Mutating a nanobody against a cyanobacterial DUF190 protein

Our target is a DUF190 domain-containing protein from Cyanophyceae: MAAWKQLTIYIGKSDRWYGQPLYTALVGLARKRGIVGATVTQAITGFGKQTSCQTCELWELSSDIPIVVTMIDREDALDEILPYIKEMVRDGLVTLQNVEVMHHAPLPSGYRKFN

Our starting binder is a nanobody, numbered sequentially along its chain: QVQLVESGGGLVQAGGSLRLSCAVSGRTSPSDLFGWFRQAPGKEREFVATIGELVDLILYADSVKGRFTISRDTAKNMVFLQMNSLKIEDTALYYCAVSRNPWGSNPRKPEDYDYWGQGTQVTVSS

In silico complex, binder last:
């Protein structure tokens, strides 16, 4: 019985992947690799990517808005993409936690009875 | 180390079609970005199209959108450019290129591509 996990990715709004926002690239990766869904959440405020300044201007220049990308799927599906996510997120945090899925109504393309 | 060899260029009448191929050899990564560029005599090298494998990143220059289609066959390690409804202004030397710096690269800028082929000539006649 495959466990369900929540993969959570903490990055900055200004992070880029070939000129596009990194959060857009991460959603694209998830969709291409068949992950059930991905949600991008923009924080009102936060900290964690910036350290002290030398650099006292960094807190004002580096007050990058935190972005959280959340993916929930079976462990084997998330394990398959995790290496690519780790490569793409060179400055950020990636966490994985157990979840219990209480309801998941949508069927894949087309109609399917149970499972 | 990557080597790129373009083929499929030639002479074609306006309104016609050509398919360019780029054979990719050597070490590649899913995070690589492949692009097509072109250079007409006396002009600077200009962006045509780009395709990424790891994510669905496909971009076209405005001048070719709707007429050209970039694609990749990962199993054969090939990149293609299908060129339809060709115009005289499409006449150029067409280059295949690859970028390997996702965080610092703009896919539309030729200077941000790390390896280049020698090019294949496309000539569109009236």
């Amino acid at each position: 019985m495959a466990a369900w996990k929540q993969l959570t990715i903490y990055i900055g709004k200004s992070d880029r992947w070939y000129g596009q926002p990194l959060y857009t690239a991460l959603v694209g990766l998830a969709r291409k690799r068949g992950i059930v869904g991905a949600t991008v959440t923009q924080a009102i405020t936060g900290f964690g990517k910036q350290t002290s300044c030398q650099t006292c201007e960094l807190w004002e220049l580096s007050s990058d808005i935190p972005i959280v990308v959340t993916m929930i799927d079976r462990e084997d599906a998330l394990d398959e993409i995790l290496p690519y996510i780790k490569e793409m997120v060179r400055d950020g945090l990636v966490t994985l936690q157990n979840v219990e899925v209480m309801h998941h109504a949508p069927l894949p393309s087309g109609y399917r009875k149970f499972n | 180390q990557v080597q790129l060899v373009e083929s499929g260029g030639g002479l074609v009448q306006a309104g016609g079609s050509l398919r360019l191929s780029c054979a990719v050899s050597g070490r590649t990564s899913p995070s690589d970005l492949f692009g097509w560029f072109r250079q007409a005599p006396g002009k600077e090298r200009e962006f045509v199209a780009t395709i990424g494998e790891l994510v669905d990143l496909i971009l076209y220059a405005d001048s070719v959108k709707g007429r050209f289609t970039i694609s990749r066959d990962t199993a054969k390690n090939m990149v293609f450019l299908q060129m339809n409804s060709l115009k005289i202004e499409d006449t150029a030397l067409y280059y295949c290129a690859v970028s390997r710096n996702p965080w610092g690269s703009n896919p539309r800028k030729p200077e941000d591509y790390d390896y280049w082929g020698q090019g294949t000539q496309v000539t569109v006649s009236s």

Every structure and outcome here reflects a computational prediction of the interface, and none comes from an experiment.

We begin with W103Y, in the binder's CDR3. The tryptophan rests against target W17 and R90 and hydrogen bonds to the backbone of target M88. The mutation is predicted to be neutral. Tyrosine lies against target M88 and R90 and bonds to the backbone of E87, so one aromatic ring seems able to stand in for another. The starting sequence remains our working design.

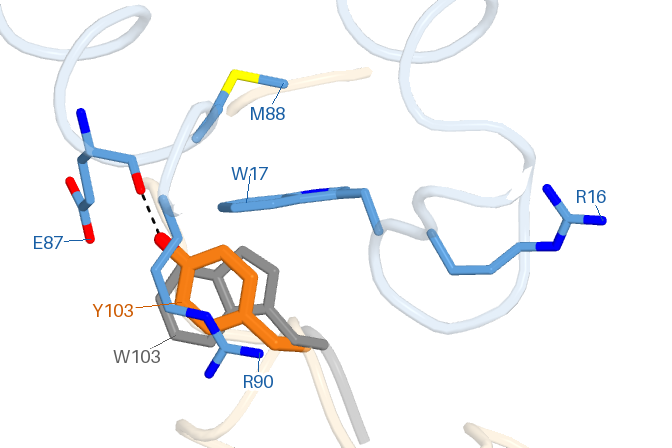
W103Y near target W17, E87, M88 and R90, with the old side chain gray, the new one orange and target residues blue, as in all the close-ups. Throughout, dashed lines are the polar contacts of just the one model drawn; the description keeps to bonds found in a majority of the models.

Next comes G52Q/V55T/P107N. In CDR2, G52 grazes target K32 and V55 sits on the helical target residues A25 and L29, while P107 in CDR3 leans on target Y18. Predicted affinity rises, and this becomes the working design. Q52 and N107 both meet target Y18, with N107 also bonding to its backbone, and T55 covers target G28 and L29. Binder L57 picks up target Q20, though E53 and L54 give up some contacts. A fuller grip on Y18 may explain the gain, but we cannot credit any one mutation.

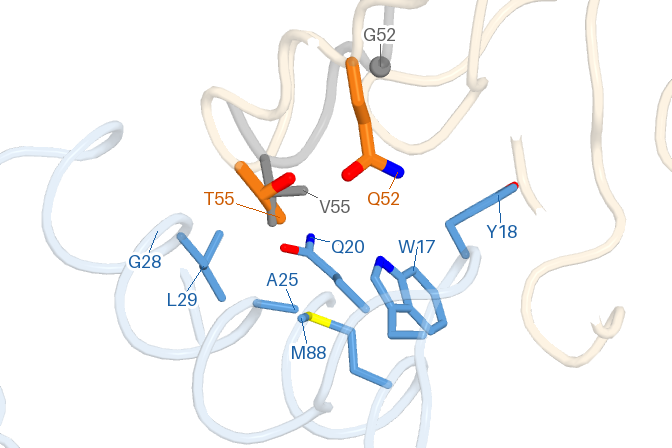
V55T and G52Q with target W17, Y18, A25, G28 and L29.

Now consider S31V/L57T/R100P. In CDR1, S31 hydrogen bonds to target E87 and makes a backbone hydrogen bond with Y18. L57 in CDR2 touches target Q20, and R100 in CDR3 only brushes Y18. This mutant is far less likely to bind, by the model, and cannot be placed reliably on the target. Valine lacks serine's hydroxyl and proline could distort CDR3, though either explanation is conjecture.

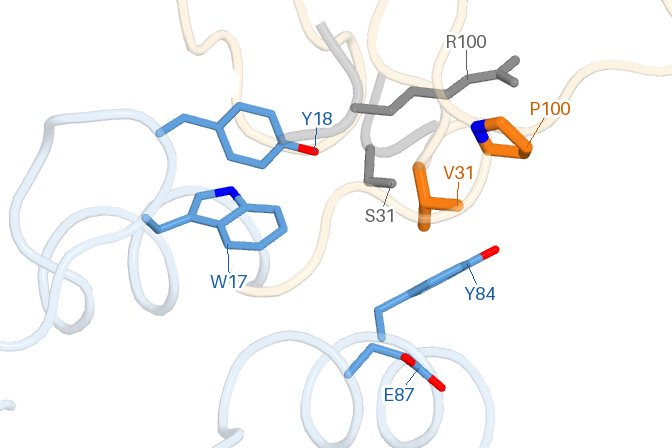
S31V and R100P with target W17, Y18, Y84 and E87.

E53W/T55V alters CDR2, where E53 hardly reaches target K32 and T55 lies on target G28 and L29. The pair is predicted to be severely damaging, and no dependable binding arrangement emerges. The starting design accommodated valine at 55, so suspicion falls on the bulky tryptophan, although it is not tested alone.

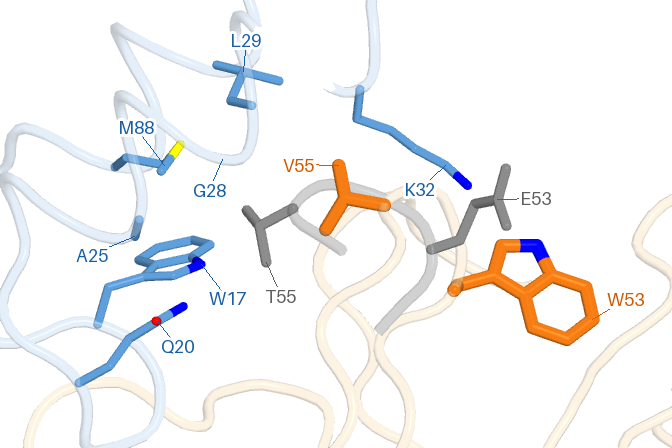
E53W/T55V laid onto the working design's pose, near target G28, L29 and K32.

R100G removes a CDR3 side chain that has only a glancing contact with target Y18. Predicted affinity falls. Glycine skims Y18 just as lightly, so the contacts do not explain the loss. Perhaps its extra backbone freedom makes the loop harder to hold in shape.

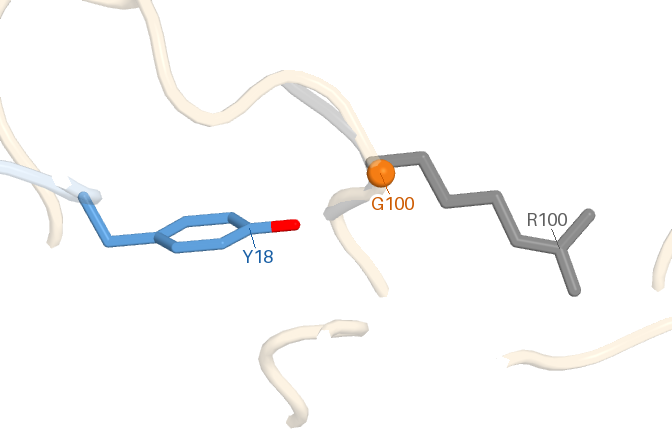
R100G beside target Y18.

Two residues along, we have P102R. The proline sits against target W17 and Y18 and shares a backbone-to-backbone hydrogen bond with Y18. The mutation is predicted to be beneficial, and it joins the working design. Arginine keeps those interactions and adds a salt bridge to target E87. Elsewhere, binder Q52 bonds to target W17 and binder G104 to the backbone of target G19, while L57 leaves target Q20. Arginine probably suits this spot because its long stem can cover the aromatic rings while its charged tip reaches the acid.

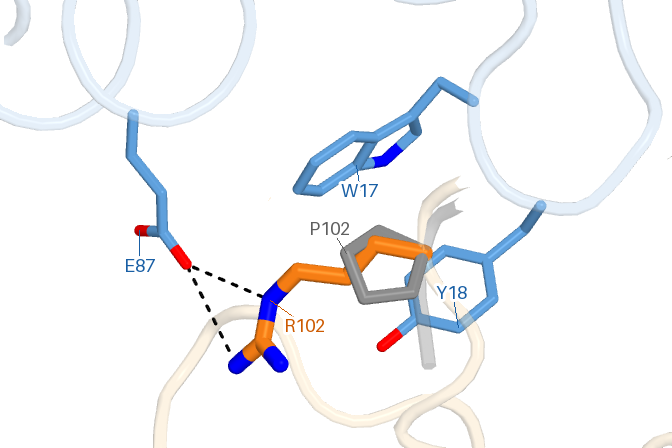
P102R with target W17, Y18 and E87.

Back in CDR2, L54Q replaces a leucine nestled against L29 and Y84, both in target helices. Predicted affinity falls sharply, and the model no longer settles on a trustworthy complex. The likely reason is that this hydrophobic patch offers a polar amide little in return for shedding its water.

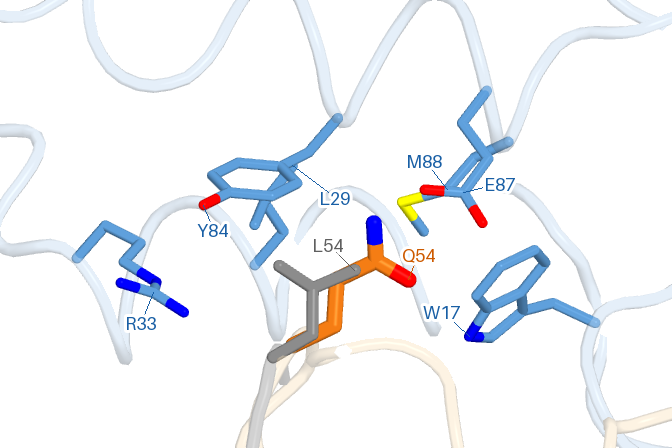
L54Q superimposed on the working design's pose, with target L29, Y84 and M88.

In Q52N/R100E/S105R, the CDR2 glutamine being replaced bonds to target W17 and rests on Y18, while R100 and S105 in CDR3 just graze target Y18 and G19, respectively. The mutant comes out far behind in the prediction. The shorter N52 scarcely reaches either ring, R105 brings positive charge near target R16, and binder W103 loses target W17. CDR2 gains some contacts with target A25 and K32, but lost reach and charge repulsion may outweigh them.

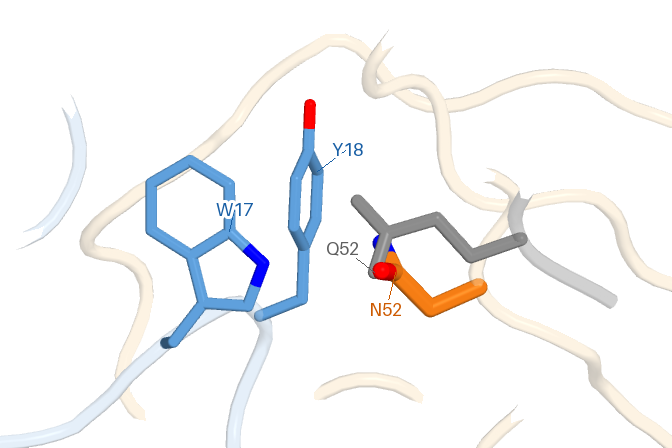
Q52N beside target W17 and Y18.

L54P/S99N/W103Y spans CDR2 and CDR3. L54 touches target L29 and Y84, S99 has a backbone hydrogen bond with target Y18, and W103 lies against target W17 and R90. The combination is predicted to be tolerated, with no clear gain, so we keep the working design. P54 retains only Y84, N99 keeps its bond and adds packing against Y18, and Y103 adds a bond to the backbone of target E87. Binder E53 also forms a salt bridge with target K32. Gains and losses may cancel, and proline, unlike glutamine, keeps position 54 nonpolar.

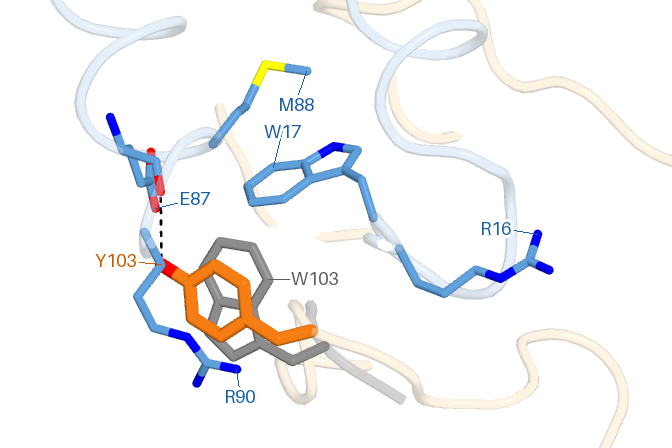
W103Y among target R16, W17, E87, M88 and R90.

With R100K we return to the CDR3 arginine at the fringe of target Y18. The swap is predicted to be neutral and is not carried forward. Lysine makes the same marginal contact. Set beside the glycine result, this suggests that a long or positive side chain helps here, perhaps by supporting the loop.

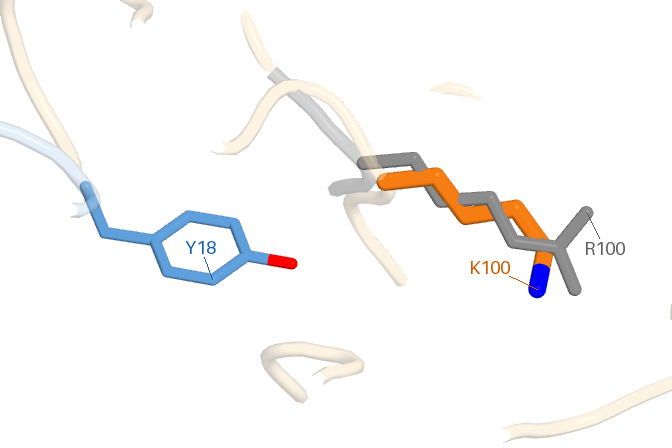
R100K next to target Y18.

D32G/S105G puts glycines into CDR1 and CDR3, where D32 makes only faint contact with target Y18, and S105 with target G19. The pair is predicted to be deleterious. The glycines stay just as peripheral, but binder P30 loses target Y84, S31 loses target W17 and D56 loses target G28, while CDR2 picks up other contacts. The original residues may therefore help position the loops.

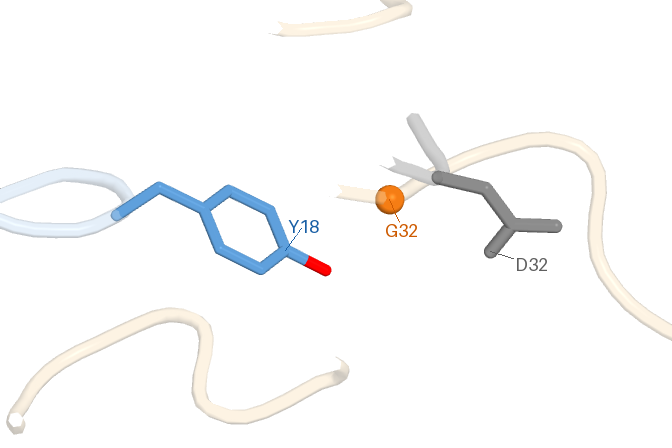
D32G with target Y18.

Take S31M/L33H/G104L next. In CDR1, S31 touches target W17 and bonds with Y18 and E87, and L33 leans on target Y18. In CDR3, G104 pairs backbone to backbone with target G19. Predicted affinity drops steeply, leaving no credible pose to inspect. Methionine cannot replace the hydroxyl, histidine is more polar than leucine, and a large side chain at 104 may crowd the loop. Any of these could contribute.

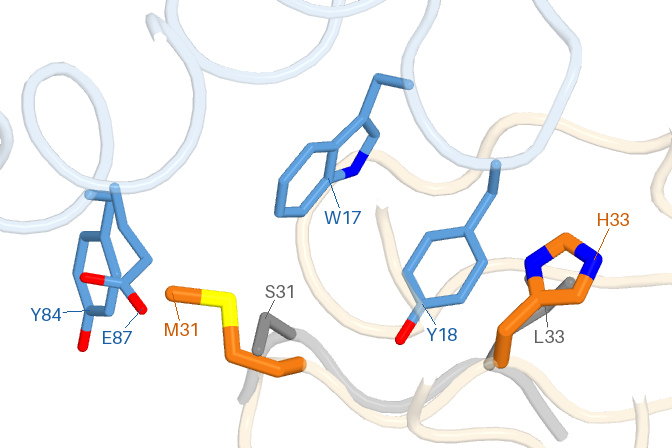
S31M and L33H near target W17, Y18, Y84 and E87.

S99G/W103Y/N107P stays within CDR3. S99 and N107 both hydrogen bond with target Y18, and W103 contacts target W17 and R90. This set is predicted to be strongly deleterious. G99 keeps its backbone bond and Y103 again bonds to target E87, but P107 touches Y18 without bonding to it. The bond to target G19 also shifts from binder G104 to S105. Since tyrosine was tolerated before, the lost amide at 107 and added flexibility at 99 are the likelier causes.

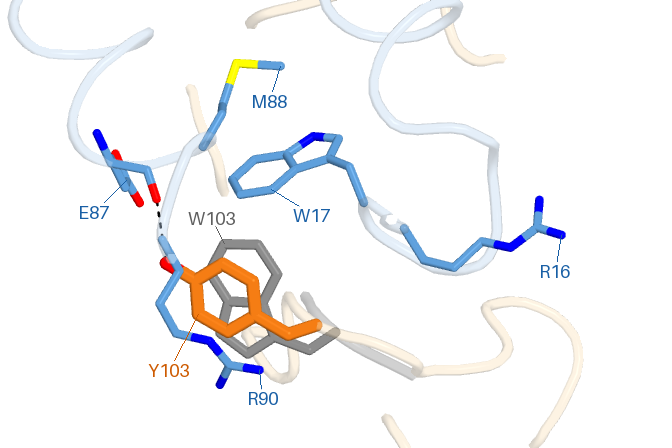
W103Y shown with target W17, E87, M88 and R90.

P30A changes the CDR1 proline that sits against target Y84. The mutant is less likely to bind, by the model. Alanine loses Y84 and only skims target R33, and although binder L57 regains target Q20, that apparently does not compensate. Proline probably supplies both a surface for the aromatic ring and some stiffness for the loop.

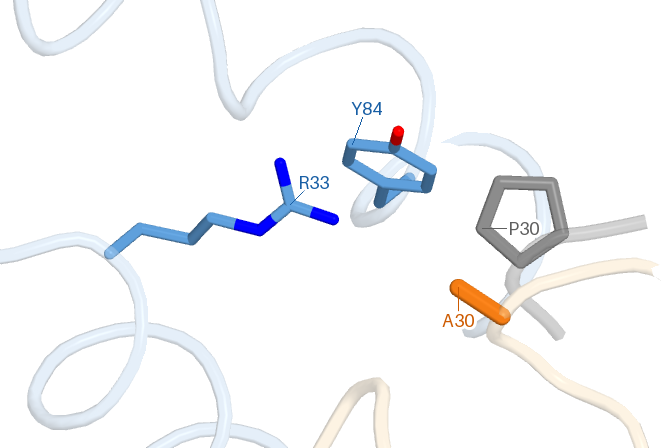
P30A with target R33 and Y84.

R100P/G104S/N107Y takes us back to CDR3. R100 brushes target Y18, G104 bonds to the backbone of target G19, and N107 both touches Y18 and bonds to its backbone. The mutant comes out far behind in the prediction, with its position on the target uncertain. Adding a proline and removing a glycine both restrict the backbone, and tyrosine removes the amide at 107, but we cannot separate these effects.

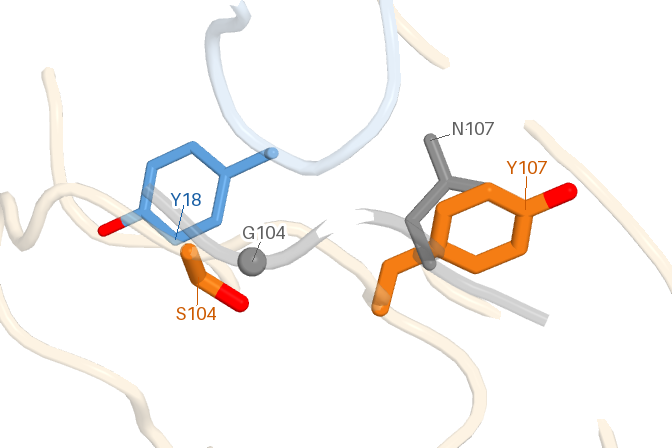
G104S and N107Y around target Y18.

Now we try W103Y/N106S, also in CDR3. W103 rests on target W17 and R90, while N106 hardly meets target Y18 and G19. The pair is predicted to be advantageous and becomes the working design. Y103 keeps both partners and bonds to the backbone of target E87, S106 remains peripheral, and binder L57 recovers target Q20. The new bond may help, but W103Y alone was neutral in the starting design, so serine or the mutations adopted since could matter too.

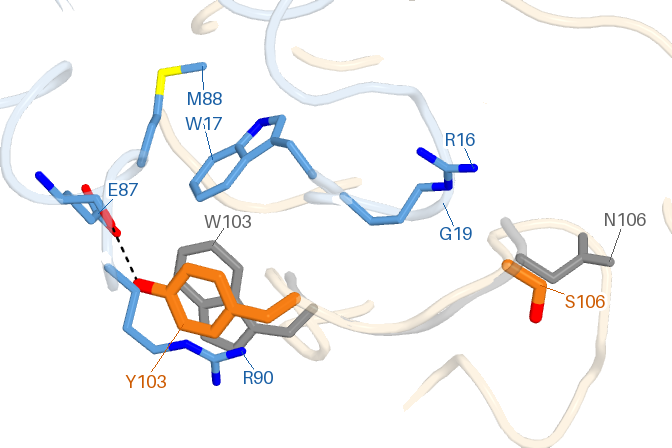
W103Y/N106S with target W17, G19, E87 and R90.

Y103L/S106E revisits both positions. Y103 contacts target W17, R90 and the backbone of E87, and S106 lies at the edge of target Y18 and G19. These mutations are predicted to be highly damaging. Leucine holds on to R90 alone, and E106 merely grazes G19. Losing the aromatic ring and its hydrogen bond is a plausible cause, though the new negative charge may share the blame.

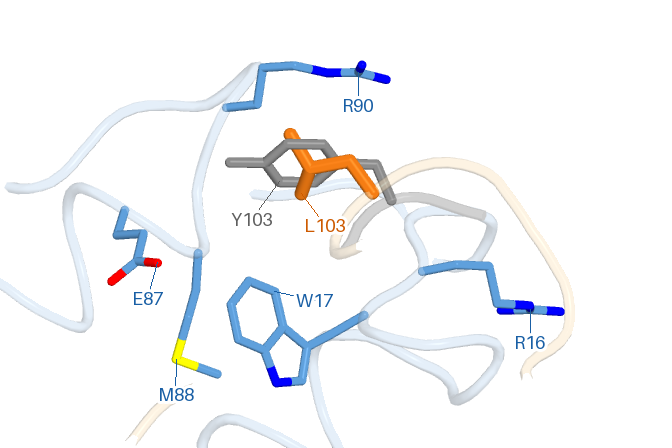
Y103L near target W17, E87, M88 and R90.

The best design overall carries G52Q/V55T/P102R/W103Y/N106S/P107N. It comes out far ahead of the start in the prediction, with a confidently modelled interface.

Here is its sequence: QVQLVESGGGLVQAGGSLRLSCAVSGRTSPSDLFGWFRQAPGKEREFVATIQELTDLILYADSVKGRFTISRDTAKNMVFLQMNSLKIEDTALYYCAVSRNRYGSSNRKPEDYDYWGQGTQVTVSS

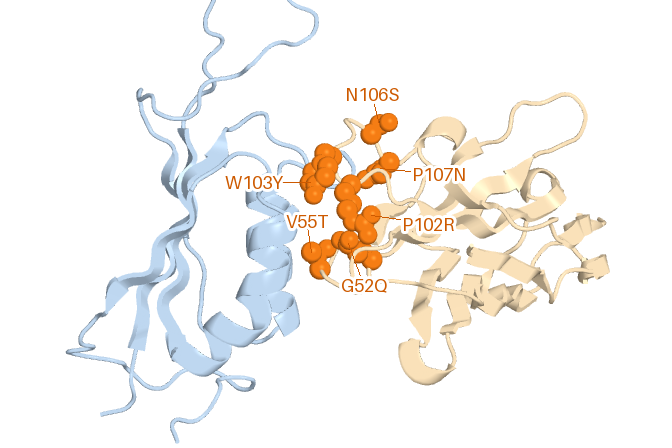
The whole final complex, with the target pale blue, the binder pale orange and side chains that differ from the start as orange spheres.

So what does this target want? The predictions favor a binder that surrounds the target loop at W17, Y18 and G19, using S31, L33, Q52, S99, R102, G104 and N107 for a mix of packing and hydrogen bonds, many involving backbone. They favor arginine at binder position 102 to reach target E87, and an aromatic hydrogen bond donor at 103 against target W17 and R90. A small hydroxyl at 31 and amides at 52 and 107 also appear suitable, though that evidence comes from combined mutations. Against the target helices, they favor proline at 30 and a nonpolar residue at 54, covering target Y84 and L29, with binder T55 alongside.

The predictions argue against a polar amide at binder position 54 and against glycine at 100, where arginine or lysine serves. More tentatively, they discourage glycines at 32 and 105, proline at 100, bulk at 53 or 104, and positive charge near target R16.